# A nanobody against the RNA polymerase alpha subunit

The target was the alpha subunit of DNA-directed RNA polymerase from Planctomycetota, possibly a single domain of it. The binder was a 126-residue nanobody, numbered sequentially along its chain.

Target sequence: MARTRIPLDQQWVAEQKKTRMLASAVAELELDVRTVNGLEEAGVLYVSELIELTRAELDRIPNFGSKSVERIIQVLGEHGLALRSSWSSPAR

Starting nanobody: QVQLVESGGGLVQAGDSLRLSCAASGRFFDVFPYGWFRQALGKEREFVAVISSDGGETYYTDSVKGRFTISRDNAKNTVYLQMNSLKPEDTAVYYCARLRRRDLSGYSDPSSYSYWGQGTQVTVSS

A model of the two together, with the target as the first chain:
């Protein structure tokens, strides 16, 4: 017997997982310890803060290699999240 | 790690001015907005002012509009609150805080802020 619900139920579950991940510390991501320490020292403790950064801003963290940045992007993508693609302040 | 340290509080008379400073550590001061809150004895922490990351957008609680000015110096990683024409009802512990989001969503809600200083006491006598 097929028990498939309409897509709204599956979308709701996915949204709950995203919400939980956004509230999570970056230490809970599957990143190596050096990468987590670098984020925390730079003032990024939560996933919700991490996704506010652009790639260029993330590259400002000293001693981050390109592999660390790419791993962050990959792990965020596995949770349906991404770094901010660009940012400009509202202008007049 | 981000640490916020407020300074500049003190005991003053009504009508006086004070300038509060909030020194922030960490690398992303220029990315996030900052706000000031205050808590009077026996009351809940209340919003005072917020400033966007580039300084181009500010909001104030009504009771301080025209008297208080929030500003920031991104080269010094410091947020300021210039408080003019102080009144006894401005007496409180003043807290600096960093907003979780880089836009100003939820700026008046303390739960929208991820880091808080220890506070600085401002006392205004009549």
């Amino acid at each position: 017997m097929a028990r498939t619900r309409i897509p709204l139920d599956q979308q709701w579950v996915a949204e709950q997982k995203k919400t939980r991940m956004l509230a999570s510390a970056v230490a809970e991501l599957e990143l190596d310890v050096r990468t987590v320490n670098g984020l925390e020292e730079a003032g990024v403790l939560y996933v919700s803060e991490l996704i506010e950064l652009t790639r260029a801003e993330l590259d400002r963290i000293p001693n981050f290699g390109s592999k660390s940045v790419e791993r962050i992007i990959q792990v965020l993508g596995e949770h349906g999240l991404a770094l901010r693609s660009s940012w400009s302040s509202p202008a007049r | 790690q981000v640490q916020l340290v407020e300074s500049g509080g003190g005991l003053v008379q009504a009508g006086d001015s004070l300038r509060l400073s909030c020194a922030a550590s960490g690398r992303f001061f220029d990315v996030f907005p900052y706000g000031w809150f205050r808590q009077a004895l026996g009351k809940e922490r209340e919003f005072v002012a917020v400033i966007s990351s580039d300084g181009g957008e500010t909001y104030y609680t009504d009771s301080v509009k025209g008297r208080f000015t929030i500003s920031r110096d991104n080269a010094k990683n410091t947020v300021y609150l210039q408080m003019n024409s102080l009144k006894p009802e401005d007496t409180a512990v003043y807290y600096c805080a960093r907003l979780r989001r880089r836009d100003l969503s939820g700026y008046s809600d303390p739960s929208s802020y991820s880091y808080w200083g220890q506070g600085t006491q401002v006392t205004v006598s009549s």

The site on the target spanned short helices and loops from Glu40 to Pro62, with further residues between Arg84 and Pro90. It combined nonpolar side chains such as Leu53 and Ile61 with the acidic Glu49, Glu52 and Glu57 and the basic Arg60. All structures and binding outcomes were computed, not measured. Each variant was compared with the baseline, the best design up to that point, and all mutations were in the nanobody.

## CDR3, CDR1 and the charged surface

Y115F removed the hydroxyl from a CDR3 tyrosine that packed on the target's Leu45 and Glu49 and hydrogen-bonded to Glu49 and the Gly43 backbone. The model predicted unaltered binding, and the baseline stood. Phe115 lay against Gly43 and Leu45 without those hydrogen bonds, suggesting that they contributed little.

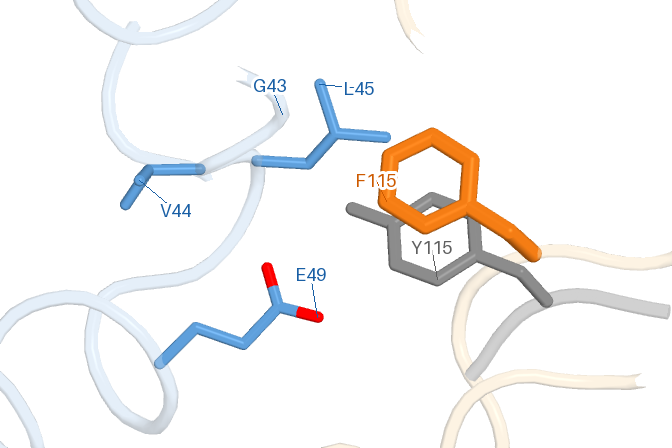
Y115F beside target Gly43, Leu45 and Glu49, with the old side chain gray, the new one orange and target residues blue. In every panel, a dashed line is a polar contact in that particular model; the discussion ignores those that don't recur across predictions.

R102L replaced a CDR3 arginine that formed a salt bridge with the target's Glu57, hydrogen-bonded to the Glu52 backbone and packed on Glu52, Trp87 and the like-charged Arg84. After this mutation, predicted affinity was far lower. No reliable pose emerged, perhaps because leucine could supply neither the charge nor the hydrogen bond.

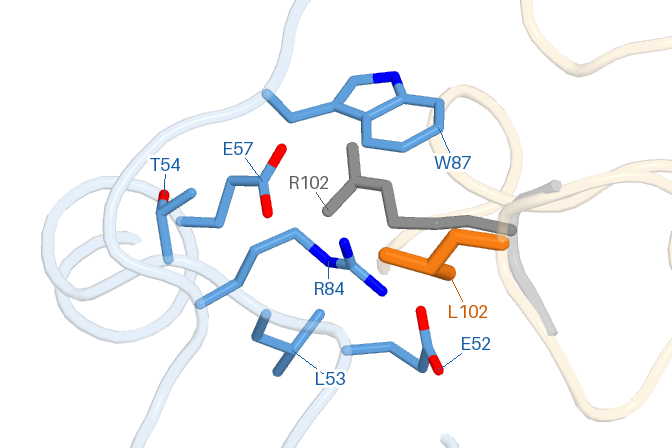
R102L, laid onto the baseline pose, near target Glu52, Glu57, Arg84 and Trp87.

D30Y exchanged a CDR1 aspartate that formed a salt bridge with the target's Arg60. With tyrosine introduced, the modelled complex was weaker. Tyr30 only grazed Glu57 and Arg60, and the binder's Phe28 also lost contact with Arg60. The ring apparently could not make up for the charge pair.

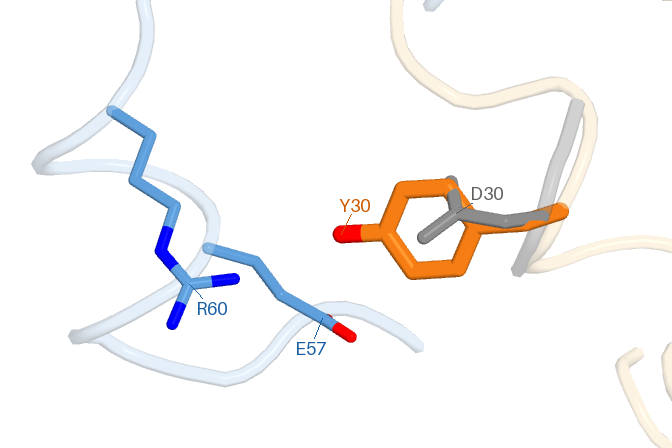
D30Y beside target Glu57 and Arg60.

R102F put an aromatic ring in place of the arginine that reached the target's Glu52 and Glu57. Swapped into the baseline, it severely impaired predicted binding. The nanobody could not be placed with confidence, so a larger nonpolar group seemed no better a substitute than leucine.

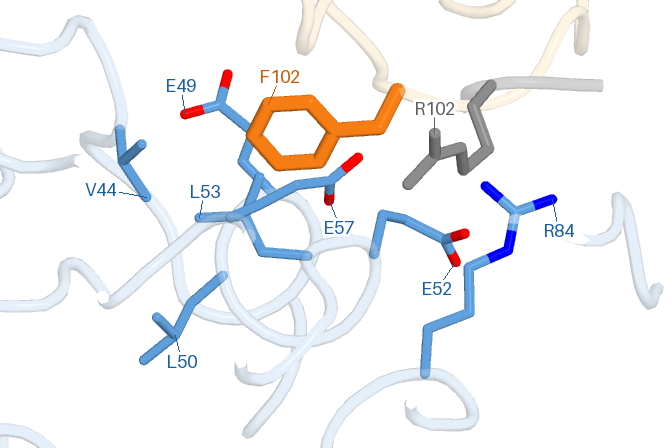
R102F among target Glu49, Glu52, Leu53, Glu57 and Arg84.

F32L shortened a CDR1 side chain that rested on the target's Glu52. The variant was likely a far poorer binder than the baseline. Its pose was uncertain, but the result suggested that a broad ring mattered more here than the modest contact implied.

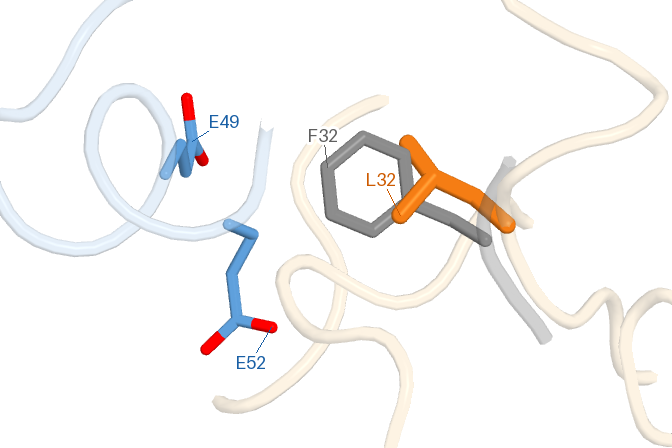
F32L beside target Glu49 and Glu52.

R102E reversed the charge of the residue paired with the target's Glu57. Binding dropped steeply, according to the model, and no dependable pose was found. Any attraction to the target's Arg84 was probably outweighed by repulsion from Glu52 and Glu57. The starting design remained the baseline.

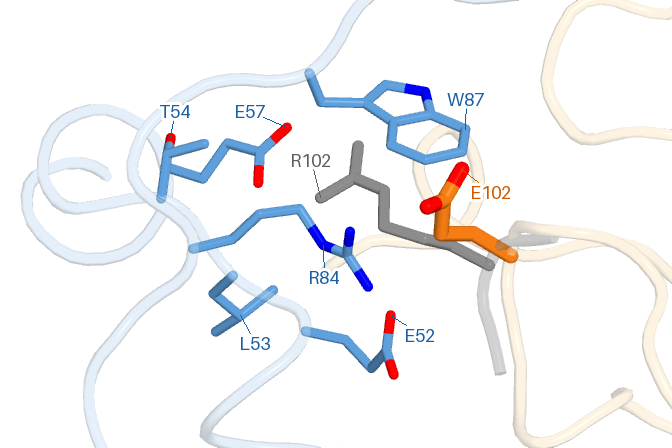
R102E, laid onto the baseline pose, near target Glu52, Glu57 and Arg84.

## The CDR1 patch and neighbouring loops

R27T replaced a CDR1 arginine that packed on the target's Ala42 and Pro62 and made a backbone hydrogen bond with Ala42. The model predicted improved binding, and this variant became the baseline. Thr27 kept the Ala42 contacts, packed on Arg60 and hydrogen-bonded to it through the backbone. Removing a positive charge near Arg60 may have helped, even though the binder's Asp54 lost its hydrogen bond to target Ser89.

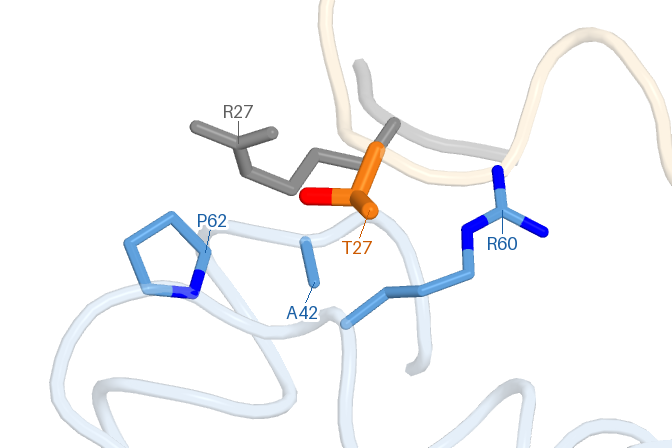
R27T beside target Ala42, Arg60 and Pro62.

F32L/D54T/S114Y altered all three CDRs. Phe32 had packed on the target's Glu52 and Leu53, Asp54 had no stable contact, and Ser114 had hydrogen-bonded to Glu49. After these mutations, predicted affinity was far lower. Tyr114 packed on target Tyr46 and Glu49 and hydrogen-bonded to Ser48, but neither Leu32 nor Thr54 held a contact. F32L, already damaging alone, could have accounted for the loss.

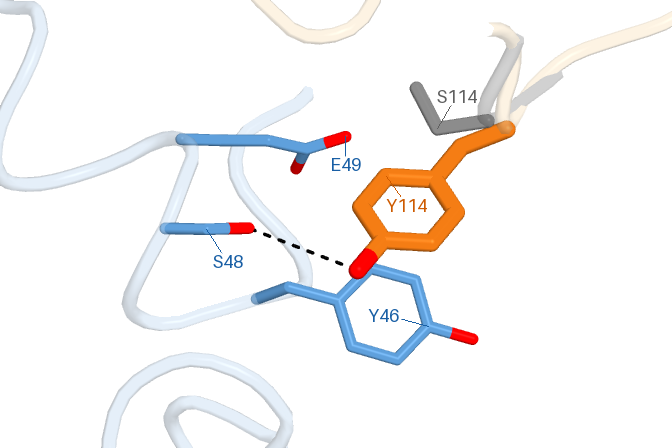
S114Y beside target Tyr46, Ser48 and Glu49.

F28Y/R98I/R102N changed Phe28, which sat against the target's Ala42, Val44, Leu53, Glu57, Arg60 and Ile61, along with two CDR3 arginines. Arg98 had bound Glu49 and the Gly43 backbone, and Arg102 had bound Glu57 and the Glu52 backbone. With these mutations introduced, the predicted complex was far weaker and had no settled pose. Losing both salt bridges was a plausible cause, although the individual effects could not be separated.

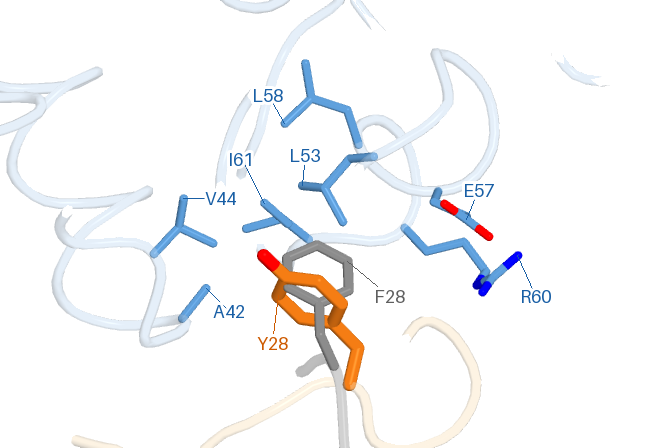
F28Y among target Ala42, Val44, Leu53, Glu57, Arg60 and Ile61.

Y115Q removed the ring that packed on and hydrogen-bonded to the target's Leu45 and Glu49, with a further bond to the Gly43 backbone. Swapped into the baseline, it did not appreciably alter predicted binding and was not retained. Gln115 kept the Gly43 bond and the Leu45 packing. Like phenylalanine, it gave up Glu49 at no evident cost, so contact with Leu45 may have sufficed.

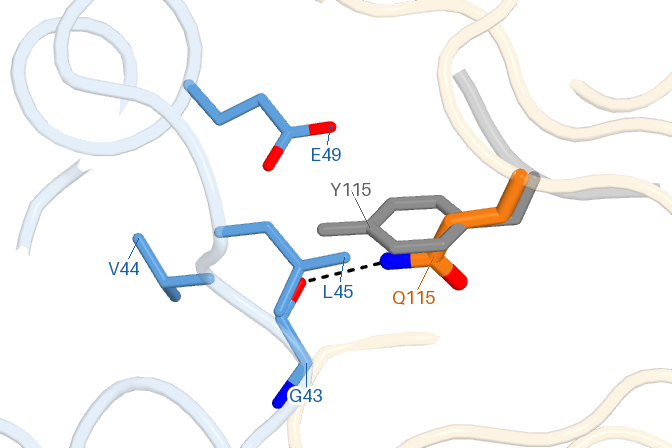
Y115Q beside target Gly43, Leu45 and Glu49.

F28L/F32W/R100N shrank the residue on the target's Ala42, Leu53 and Ile61 patch, enlarged the ring on Glu52 and Leu53, and replaced a CDR3 arginine that only brushed Tyr46, Glu49 and Glu52. The variant was likely a better binder and became the baseline. Leu28 retained Ala42, Leu53, Arg60 and Ile61, Trp32 spanned Glu49 and Glu52, and Asn100 remained marginal. The binder's Thr27 shifted from Ala42 to Pro62. The exchange of bulk may have improved the fit of CDR1, but no single mutation could be credited.

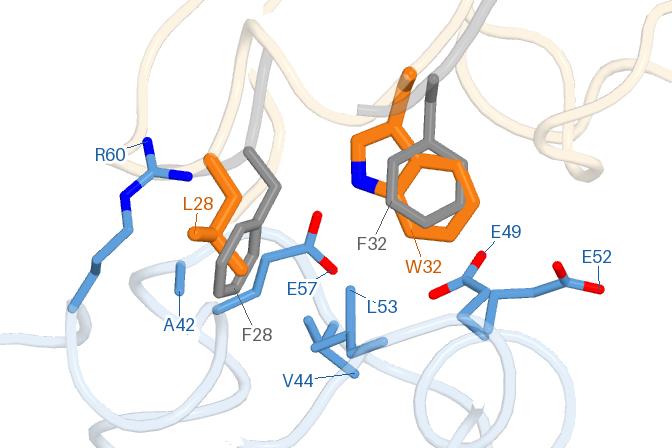
F28L and F32W near target Ala42, Glu49, Glu52, Leu53 and Arg60.

L28N/D30L/W32E changed the leucine on the nonpolar patch, the aspartate paired with the target's Arg60 and the tryptophan on Glu49 and Glu52. Binding fell sharply in the model, which found no convincing pose. Each mutation was chemically suspect: an amide faced nonpolar residues, a salt bridge partner was gone, and an acid faced other acids.

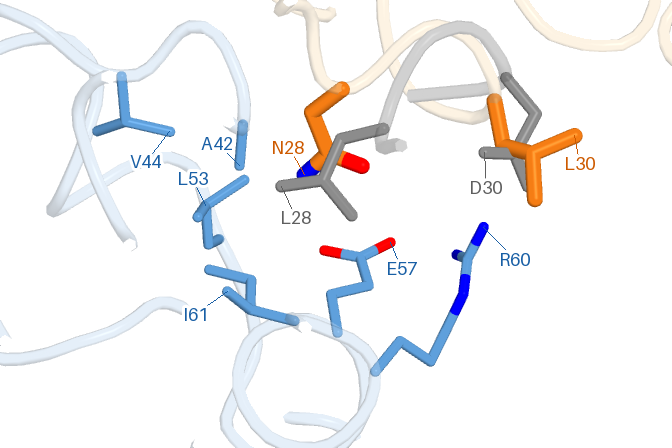
L28N and D30L, laid onto the baseline pose, near target Ala42, Leu53, Arg60 and Ile61.

## The rim and centre of the interface

S112G removed a CDR3 side chain that made no lasting contact with the target. The model predicted essentially unaltered binding, and the baseline stood. Gly112 made no stable contact either, as suited a position outside the interface.

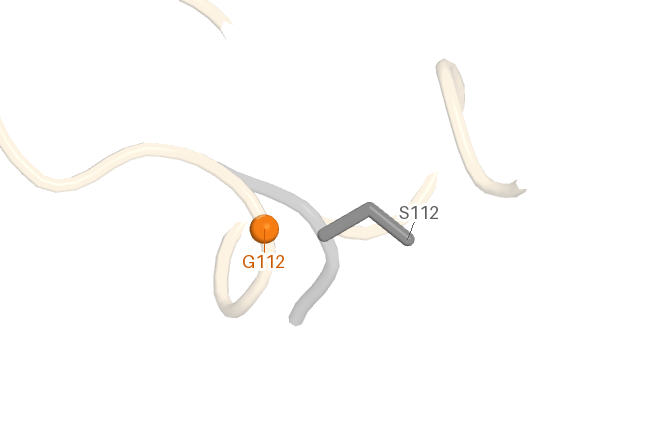
S112G, with no target residue close enough to be drawn.

L28D placed a charge where leucine had packed on the target's Ala42, Leu53, Arg60 and Ile61. After this mutation, predicted affinity was far lower, and the pose was unresolved. Burying a carboxylate against a largely nonpolar patch was probably too costly, even with Arg60 nearby.

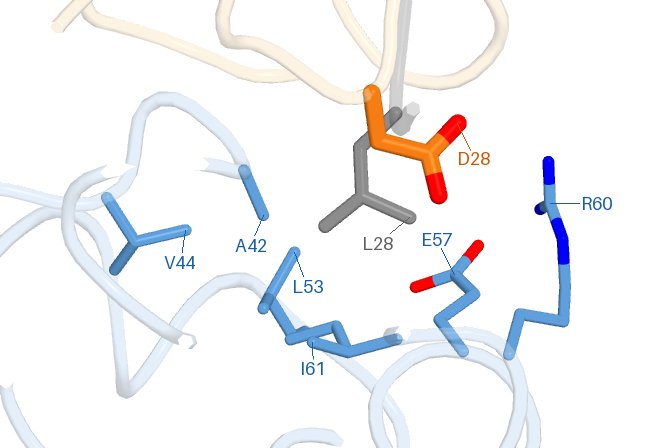
L28D, laid onto the baseline pose, near target Ala42, Leu53, Arg60 and Ile61.

G26Y added a side chain at a CDR1 glycine that had scarcely reached the target's Glu41. With tyrosine introduced, the modelled complex was tighter, and the variant became the baseline. Tyr26 packed on Ala42 and Gly43, while the binder's Leu28 gained a backbone hydrogen bond with Ala42. These small target residues probably left room for a ring to lie against them.

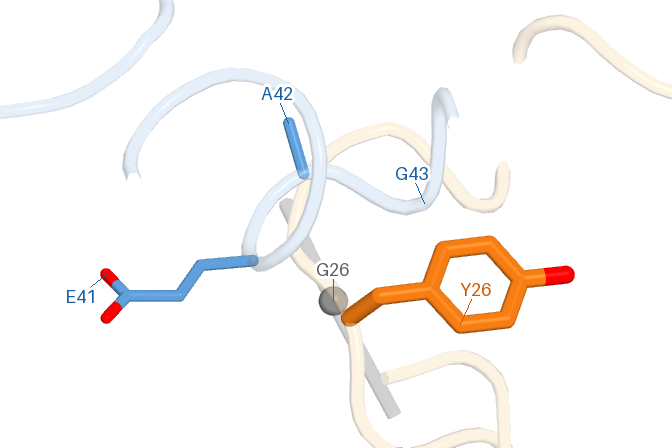
G26Y beside target Glu41, Ala42 and Gly43.

S114N lengthened a CDR3 residue that by now made only glancing contact with the target's Glu49. Swapped into the baseline, it left predicted binding about the same and was not retained. Asn114 hydrogen-bonded to Glu49, but a bond at the rim may have offered little advantage over bonding to water.

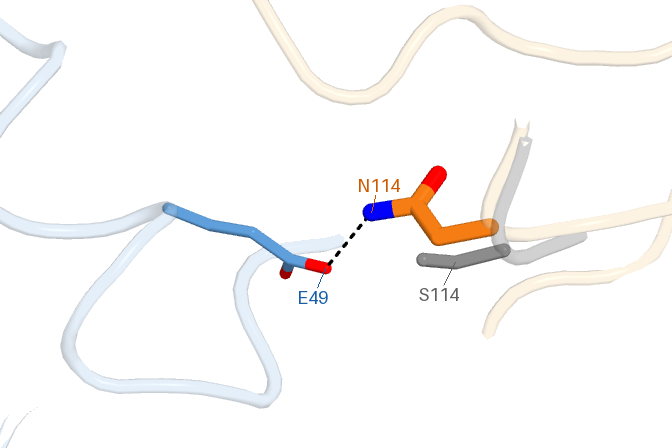
S114N beside target Glu49.

D30R reversed the charge of the aspartate paired with the target's Arg60. The variant was likely a poorer binder than the baseline. Arg30 found no stable partner, and the binder's Leu28 lost contact with Arg60. As with tyrosine, the missing salt bridge was the probable cause, perhaps compounded here by repulsion.

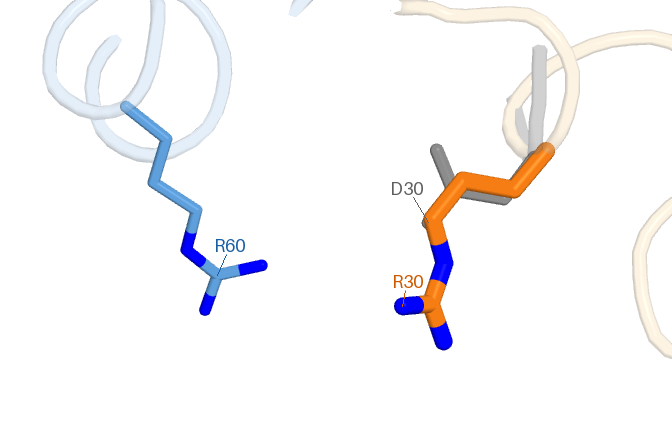
D30R beside target Arg60.

## What the target favored

The best design carried G26Y/R27T/F28L/F32W/R100N. It was predicted to bind far better than the starting nanobody, although confidence in its interface was only moderate.

Final nanobody: QVQLVESGGGLVQAGDSLRLSCAASYTLFDVWPYGWFRQALGKEREFVAVISSDGGETYYTDSVKGRFTISRDNAKNTVYLQMNSLKPEDTAVYYCARLNRRDLSGYSDPSSYSYWGQGTQVTVSS

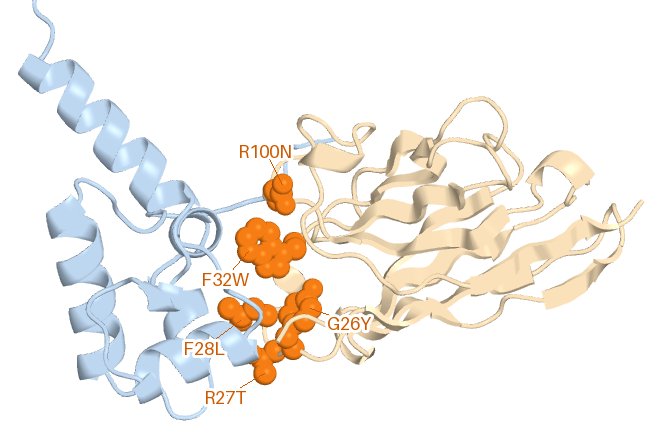
The final complex, with the target pale blue, the nanobody pale orange and side chains that differ from the start as orange spheres.

The predictions favored a CDR1 with nonpolar surface flanked by matched charges. Binder position 28 suited leucine or phenylalanine against the target's Ala42, Leu53 and Ile61, and position 32 suited a large aromatic ring over Glu52. Tyrosine at 26 usefully covered Ala42 and Gly43, and threonine was preferred to arginine at 27. Among the charges, the predictions favored Arg102 facing target Glu57 and Asp30 facing Arg60. The binder's Arg98 also kept its salt bridge with Glu49, but was never tested alone.

Positions 112, 114 and 115 tolerated the single mutations tried without a predicted gain. The changes to avoid were an acid at 28, loss of the ring at 32, and removal or reversal of the charge at 30 or 102.